# Reading the interface of a minibinder against a DUF6933 protein

The starting design is an 81-residue minibinder that rests its second and fourth helices against a DUF6933 domain-containing protein from Bacillota.

Target sequence: MFIECTKKCSEAMKIKTNDVVPMKREPFYEWHANLFMFDRRKGVILMNNQTRYCIVLYGLKAEHFKKFESIVLSAIRETFLAEGFSENKVDTYMDNCGEVIYTKTHDRSILSQISEFLISITWEIEEFIPNDHLNLIELNRWVGNNLMCGTLGYAHPIDLLNKEMSKIEA

Starting binder: MSPEEAFRRSAYLYNNNPDYRSFAIKQVRHFLGKQYGEEAVANLTDDQLLIELTKFLSNASPEIYEKYVKRLKVIIFLYED

Folding the sequences together gives this model.
């Protein structure tokens, strides 16, 4: 799995990004990640390169950035299960992701889409906090069902996610 | 960060960062669209949006004013180095 980090995001994790550029892009197994601040707390938004489906993590502290990989993998699994995908399909998706590799961002249009989604997300997030979990699963589902990608033919992220997950044989 | 500081930093970015300027206008249009309806703000120019924002915030409740400033801080953070 490629996690494409902005400079702010990689600095919060205290990591150096890998300079590897994949020979062939597999966008369903690639995510852009950016750091945001809301109400004096750190959050990370991950956006899938193929579907624009978002995972919003909120209330991250230094200890969470030290184990960011495990938090992200758990968040993707939990959210996809909450969307109603079978355990077998979600396990197959996670297996197909492979090793997590942190790189620089490559696509300014996806970064712009993250910023545009954050306009709406910052107004909706207060309905989902305070929360006992870093992963705002119900906010993630709201985003996937309610926000639209004009560049993708006015599809909701959940529609594109359903399409890609239907291709997985499990 | 105080509201005064947030507006000062936003003004600096607006005048010096074209990507921030474009994004800040989208946020203002989104906010005023929630207040007045999307059709009322769809055809406003950038300058008209800033005028309407100033009018709206000058008469806003402290709660609404603070909600706007909270979101303003988000976009400042995204675009500051």
């Amino acid at each position: 799995m490629f996690i494409e980090c902005t400079k702010k995001c990689s600095e919060a994790m205290k990591i150096k990004t890998n300079d590897v550029v994949p020979m062939k892009r597999e966008p369903f197994y690639e995510w852009h990640a950016n750091l945001f601040m809301f109400d004096r707390r750190k959050g990370v938004i991950l956006m899938n390169n193929q579907t624009r489906y978002c995972i919003v993590l909120y209330g991250l502290k230094a200890e969470h950035f030290k184990k960011f990989e495990s938090i992200v993998l758990s968040a993707i699994r939990e959210t996809f299960l909450a969307e109603g995908f079978s355990e077998n399909k979600v396990d197959t998706y996670m297996d197909n992701c492979g090793e997590v590799i942190y790189t620089k961002t490559h696509d300014r249009s996806i970064l712009s889409q993250i910023s545009e989604f954050l306009i709406s997300i910052t107004w909706e997030i207060e309905e989902f906090i305070p929360n006992d979990h870093l992963n705002l699963i119900e906010l993630n589902r709201w985003v996937g069902n309610n926000l639209m990608c004009g560049t993708l033919g006015y599809a909701h992220p959940i529609d594109l996610l359903n399409k890609e997950m239907s291709k997985i044989e499990a | 960060m105080s509201p005064e500081e947030a507006f000062r930093r936003s003004a600096y970015l607006y005048n010096n960062n074209p990507d921030y300027r474009s994004f800040a206008i989208k946020q203002v249009r989104h906010f005023l669209g929630k207040q007045y309806g999307e059709e009322a703000v769809a055809n406003l120019t950038d300058d008209q949006l800033l005028i309407e924002l100033t009018k709206f915030l000058s008469n806003a409740s402290p709660e609404i004013y603070e909600k706007y400033v909270k979101r303003l801080k988000v976009i400042i953070f995204l675009y500051e180095d």

Binder helix 2 follows a helical stretch of the target from R108 to W123. Helix 4 meets the same stretch around target L118, T122, W123 and E126, and reaches across to the strand carrying target L35 through F38. Every structure here is modeled, and every verdict on binding is a prediction drawn from those models rather than a measurement.

Each design is made from, and compared with, the current lead, initially the starting binder.

## 1. K34→E, L78→M and Y79→R

Problem: Binder K34, on helix 2, lies against target W123. On helix 4, L78 touches target L118 and Y79 grazes target S115. What happens when all three change?

Solution: The result is a large predicted loss. E34 has no lasting partner, and binder F23 leaves target I119, although M78 adds contact with target S115 and R79 hydrogen-bonds to it. No single mutation can be blamed, and none is kept.

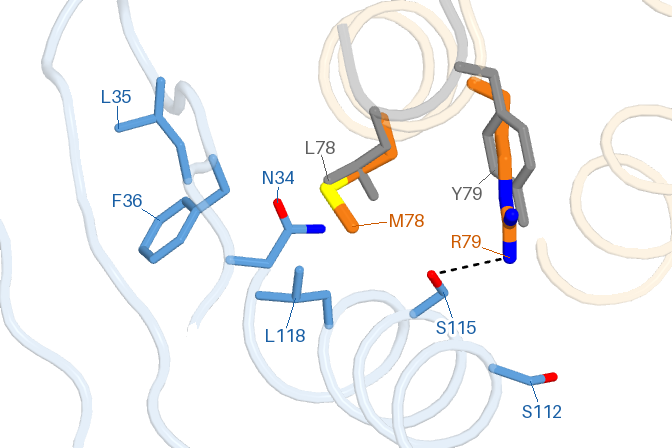
L78→M and Y79→R near target S115 and L118, with old side chains gray, new ones orange and target residues blue. The close-ups each come from a single predicted structure, whose polar contacts are dashed; some don't hold up in repeat predictions, and the text doesn't count them.

## 2. R71→F

Problem: R71, on binder helix 4, contacts target F38, T122 and W123, hydrogen-bonds to the T122 backbone and forms a salt bridge with target E126. How does phenylalanine compare?

Solution: It is predicted to destabilize the complex greatly. F71 touches only target I119 and T122, and binder H30, K70 and V74 also give up contacts. The ring's inability to replace arginine's polar anchoring probably contributes.

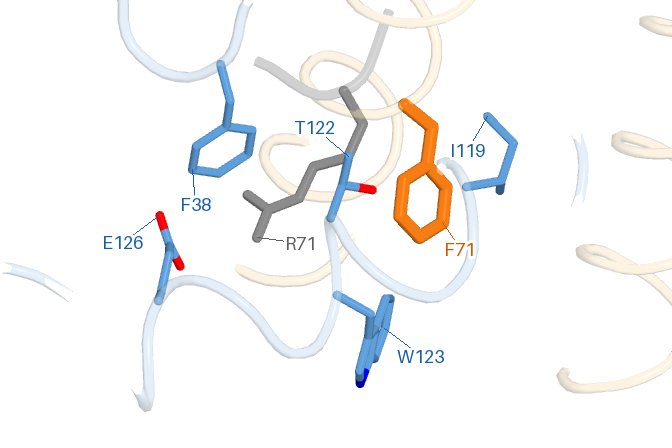
R71→F among target F38, I119, T122, W123 and E126.

## 3. H30→F

Problem: H30, on binder helix 2, sits against target I119, S120 and W123. What does a nonpolar ring do here?

Solution: The mutation is computed to be favorable, and this design becomes the current lead. F30 touches the same residues, so the benefit likely comes from a better hydrophobic match to the target's isoleucine and tryptophan.

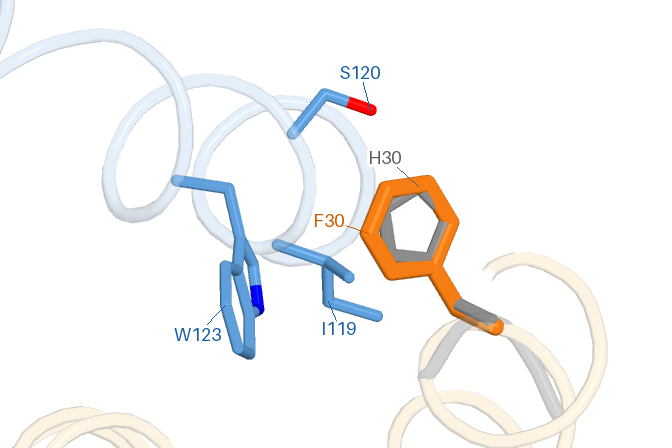
H30→F beside target I119, S120 and W123.

## 4. R71→H

Problem: Binder R71 spans target F38, T122, W123 and E126. What follows from histidine, a shorter side chain with a polar ring?

Solution: Affinity is expected to fall sharply. H71 rests on target I119, T122 and W123 with neither the hydrogen bond nor the salt bridge. A new hydrogen bond from binder K67 to the target's W123 backbone apparently cannot compensate in this setting.

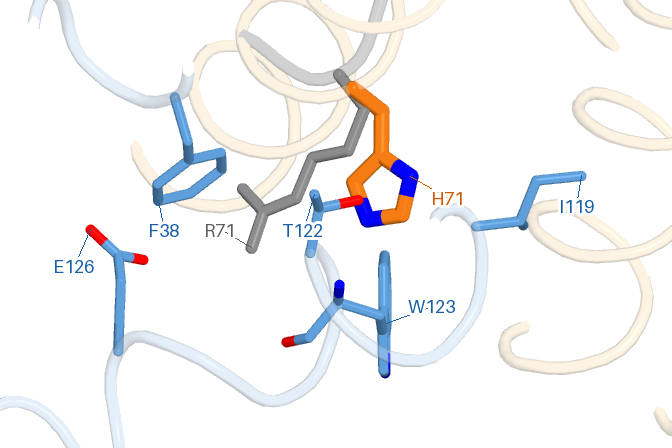
R71→H with target F38, I119, T122, W123 and E126.

## 5. V74→P

Problem: V74, within binder helix 4, nestles against target F38 and T122. How does the similarly sized proline fare?

Solution: Proline is computed to be strongly unfavorable. It keeps both partners and adds target M37, while binder K70 stops packing against target D39. Proline lacks the backbone NH that a helix uses for hydrogen bonding, so local strain is a plausible cause.

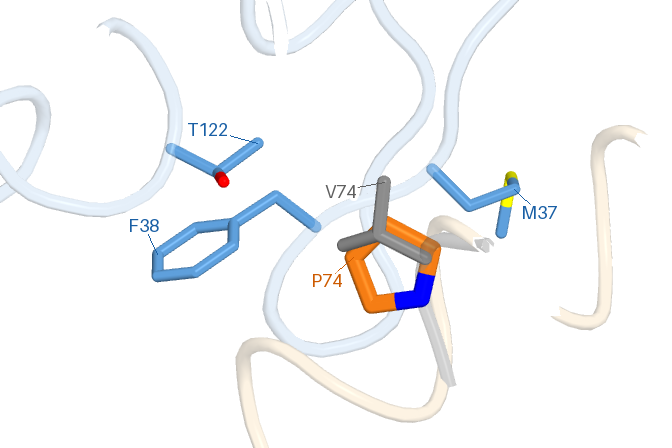
V74→P near target M37, F38 and T122.

## 6. K67→S

Problem: K67, on binder helix 4, leans on target W123. Do its length and charge matter?

Solution: Predicted affinity is essentially unchanged, and the current lead keeps lysine. S67 still touches target W123. The salt bridge between binder K70 and target D39 disappears, suggesting that neither it nor the charge at 67 is essential.

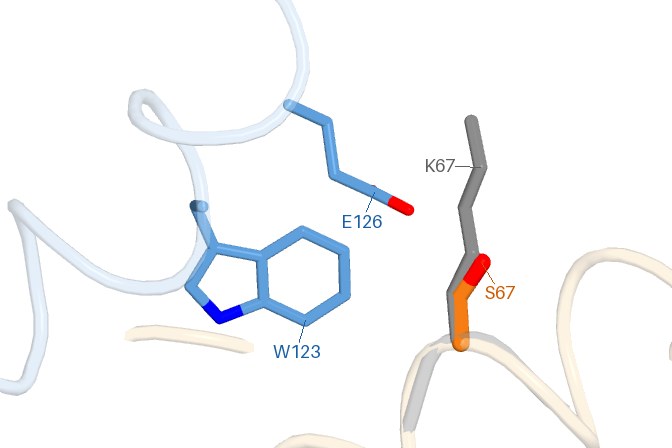
K67→S beside target W123 and E126.

## 7. F30→W

Problem: Binder F30 covers target I119, S120 and W123. What comes of enlarging its ring?

Solution: Tryptophan is expected to reduce affinity. W30 reaches no additional partner, and binder K70 loses its packing against target D39. Phenylalanine may already fill the useful space on this patch.

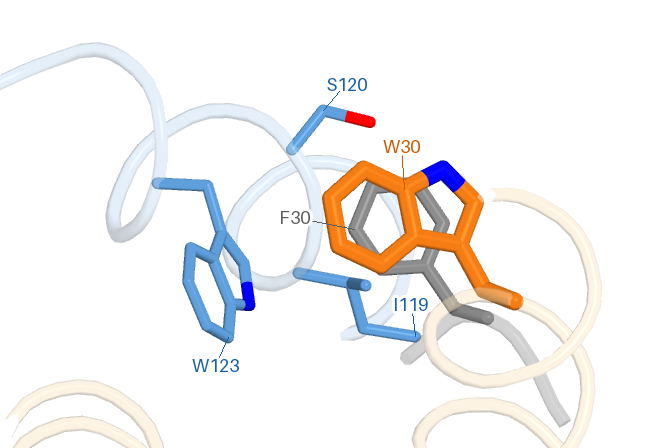
F30→W against target I119, S120 and W123.

## 8. L78→Y

Problem: Binder L78, late in helix 4, touches target L118. How does a ring bearing a hydroxyl compare?

Solution: This design is a predicted loss. Y78 retains target L118 and hydrogen-bonds to target N34 and S115, but binder F77 no longer packs against target K8. The added bulk may cost its neighbor more than the new bonds return.

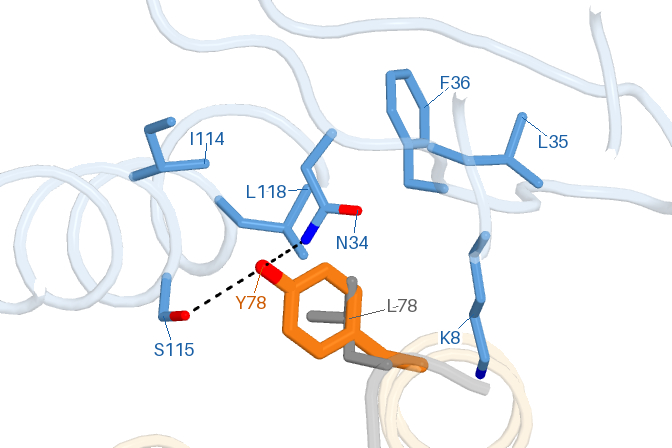
L78→Y amid target K8, N34, S115 and L118.

## 9. Y68→Q, F77→H and E80→F

Problem: On binder helix 4, Y68 brushes target W123, while F77 lies across target K8, L35, F36 and M37. Both F77 and the binder's loop residue E80 make backbone hydrogen bonds to K8. What do these three mutations do together?

Solution: They are predicted to destabilize the complex severely. The binder cannot be placed reliably, so its new contacts are unknown. Making position 77 more polar may weaken its hold on the target strand, but that mutation is not tested alone.

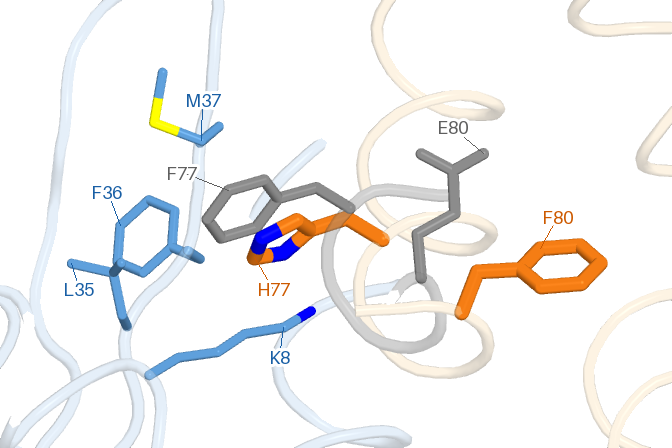
F77→H and E80→F with target K8, L35, F36 and M37.

## 10. R71→K

Problem: Binder R71 bonds to target T122 and E126 while touching target F38 and W123. Is lysine, with the same charge, equivalent?

Solution: The swap brings a large predicted loss. K71 still meets target T122 and W123, but the F38 contact, hydrogen bond and salt bridge are gone. The placement of polar groups seems to matter more than charge alone.

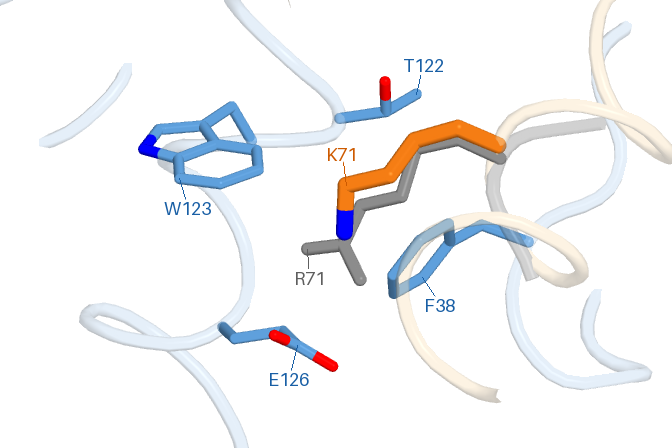
R71→K near target F38, T122, W123 and E126.

## 11. K67→Y

Problem: Binder K67 lies against target W123. What if that tryptophan has an aromatic neighbor instead?

Solution: Tyrosine is computed to be unfavorable. Y67 touches target W123 and hydrogen-bonds to its backbone, yet binder R71 loses its packing on W123 and binder F30 leaves target S120. The ring probably crowds an already occupied site.

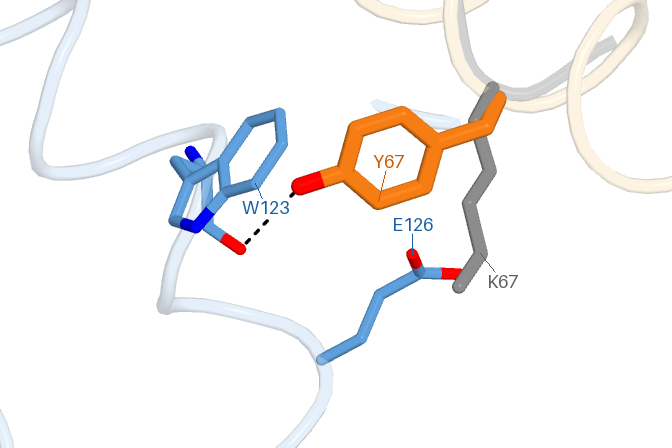
K67→Y next to target W123 and E126.

## 12. R71→W, V74→T and F77→V

Problem: These residues line one face of binder helix 4. R71 and V74 share target F38 and T122, R71 also reaches target W123 and E126, and F77 covers target K8 and L35 through M37. How does the altered face fare?

Solution: It is expected to reduce affinity drastically. No trustworthy binding arrangement emerges. Added bulk at 71, polarity at 74 and a smaller side chain at 77 could each contribute, and their effects cannot be separated.

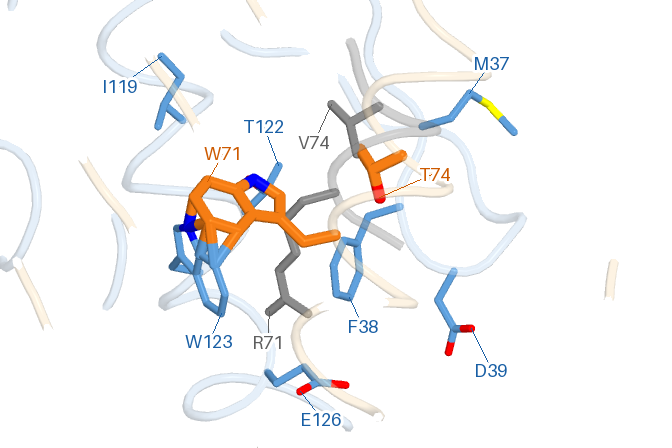
R71→W and V74→T among target F38, T122, W123 and E126.

## 13. Q27→F

Problem: Q27, on binder helix 2, only skims target I119. What does phenylalanine change?

Solution: It is predicted to stabilize the complex, and F27 joins F30 in the current lead. The new ring settles against target I119, and binder F23 gains contact with target E116. A nonpolar surface likely covers the isoleucine better than glutamine's amide does.

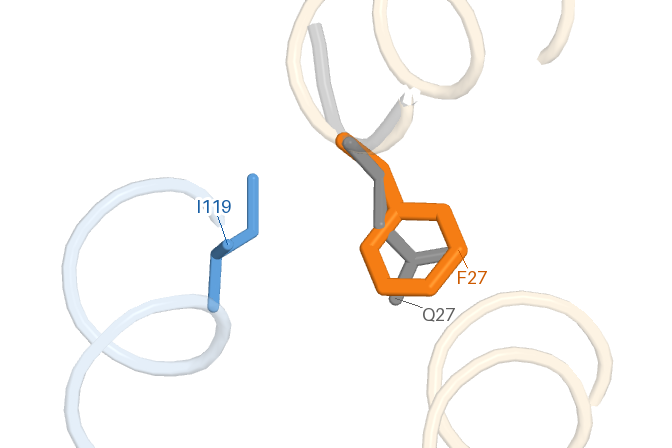
Q27→F beside target I119.

## 14. A24→F

Problem: A24, also on binder helix 2, has no persistent contact with the target. What does phenylalanine do at this position?

Solution: The mutation is computed to be roughly neutral and is not kept. F24 finds no steady partner either, probably because it lies outside the binding face. The starting design's salt bridge between binder D19 and target R108 reappears, without evident benefit.

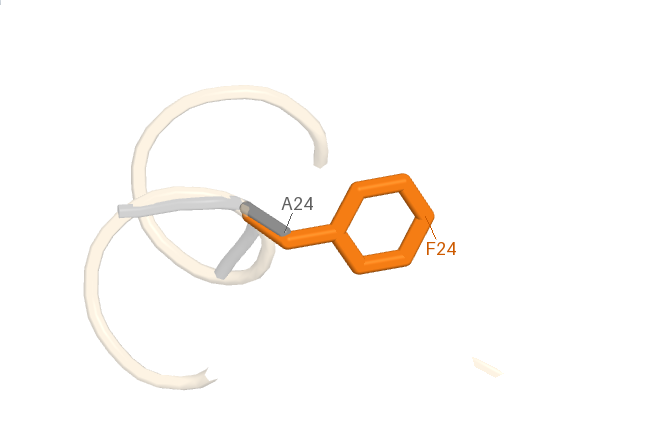
A24→F, with no target residue near enough to be drawn.

## 15. F27→Y, F30→K and F77→I

Problem: Binder F27 touches target I119, F30 covers target I119, S120 and W123, and F77 meets target K8 and the strand. What results from replacing all three?

Solution: A large predicted loss follows, and the binder's position on the target becomes uncertain. Putting a hydroxyl and a charge beside target I119 while removing the ring at 77 plausibly weakens both hydrophobic patches, though each mutation's share is unknown.

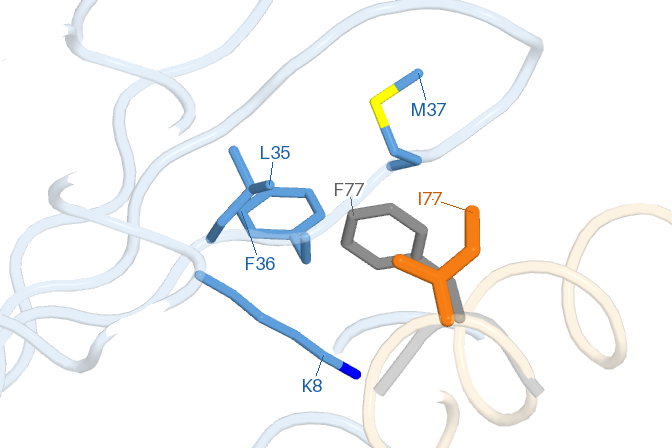
F77→I with target K8, L35, F36 and M37.

## 16. R71→Q

Problem: In the current lead, binder R71 contacts target F38, T122 and W123, hydrogen-bonds to the backbones of the latter two, and pairs with target E126. How does a neutral amide compare?

Solution: Expected affinity holds about level, so arginine stays. Q71 lacks the salt bridge but hydrogen-bonds to target T122 and the I119 backbone. Binder K67 also bonds to the target's W123 backbone, and binder L78 reaches target S115. Hydrogen bonding near T122 may therefore stand in for charge, at least with F27 present.

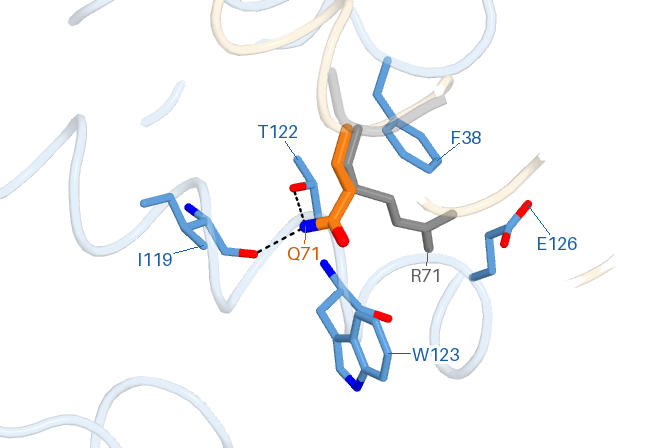
R71→Q amid target F38, I119, T122, W123 and E126.

## 17. L78→F

Problem: Binder L78 rests on target L118. What happens with an aromatic ring that lacks tyrosine's hydroxyl?

Solution: Phenylalanine is computed to be highly unfavorable. F78 touches target N34, F36, S115 and L118, while binder F23 loses target E116. The contacts alone do not explain so large a drop. Perhaps a rigid ring fits poorly here, and tyrosine's hydrogen bonds partly offset that cost.

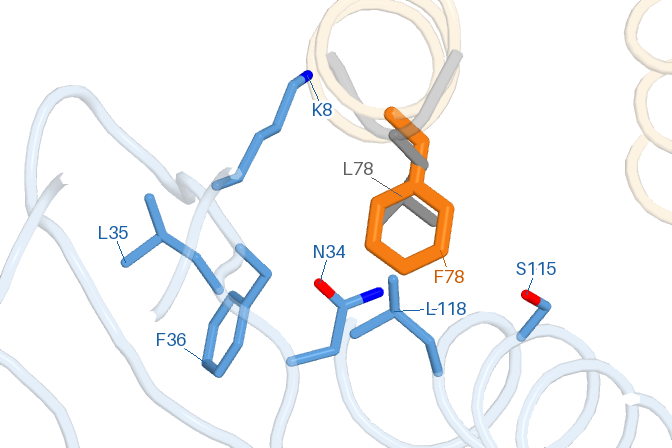
L78→F among target N34, F36, S115 and L118.

## 18. F23→V, F31→H and R71→H

Problem: On binder helix 2, F23 touches target S115, E116 and I119, and F31 touches target W123. On helix 4, R71 engages target F38, T122, W123 and E126. What do three smaller side chains do?

Solution: Together they are expected to enhance affinity, and all three enter the current lead. V23 keeps only target S115, and H31 stays on target W123. H71 contacts target F38, T122 and W123 and, unlike in design 4, hydrogen-bonds to T122. Binder L78 gains target F36 and S115, and binder D19 regains its salt bridge with target R108. The smaller residues may let the helices settle differently, but the credit belongs to the combination.

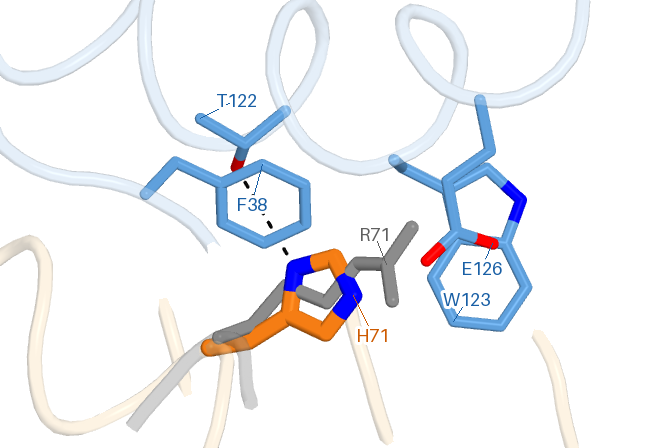
R71→H beside target F38, T122, W123 and E126.

## The resulting binder

Design 18 is the best overall and a large predicted gain over the start. It carries F23→V, Q27→F, H30→F, F31→H and R71→H, and its interface is modeled with confidence.

Final sequence: MSPEEAFRRSAYLYNNNPDYRSVAIKFVRFHLGKQYGEEAVANLTDDQLLIELTKFLSNASPEIYEKYVKHLKVIIFLYED

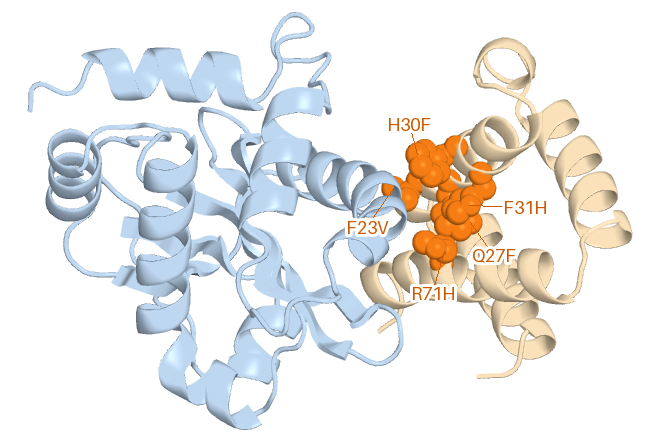
The whole final complex, with the target pale blue, the binder pale orange and side chains that differ from the start as orange spheres.

## What this target wants

On binder helix 2, the predictions favor phenylalanines at 27 and 30, which together cover the hydrophobic patch around target I119 and W123. Tryptophan at 30 does less well, and a ring at 24 adds nothing. Binder D19 and K26 supply salt bridges to target R108 and E116, although neither is tested by mutation.

On helix 4, the favored residue at 71 is polar and able to hydrogen-bond to target T122. Arginine does so, as does glutamine in the design containing F27, and histidine when V23 and H31 are also present. Every single mutation that loses this bond is a large predicted loss, whereas the salt bridge from 71 to target E126 appears dispensable.

Toward the target strand, the best design keeps a compact valine at 74, a phenylalanine at 77 and an aliphatic leucine at 78. The case for F77 rests on its contacts and on combined mutations only. The predictions argue against proline at 74, aromatic rings at 78 and tyrosine at 67, where lysine or serine serves. Each of these disfavored residues makes new contacts, so a side chain is best judged by how it fits with its neighbors as well as by what it touches.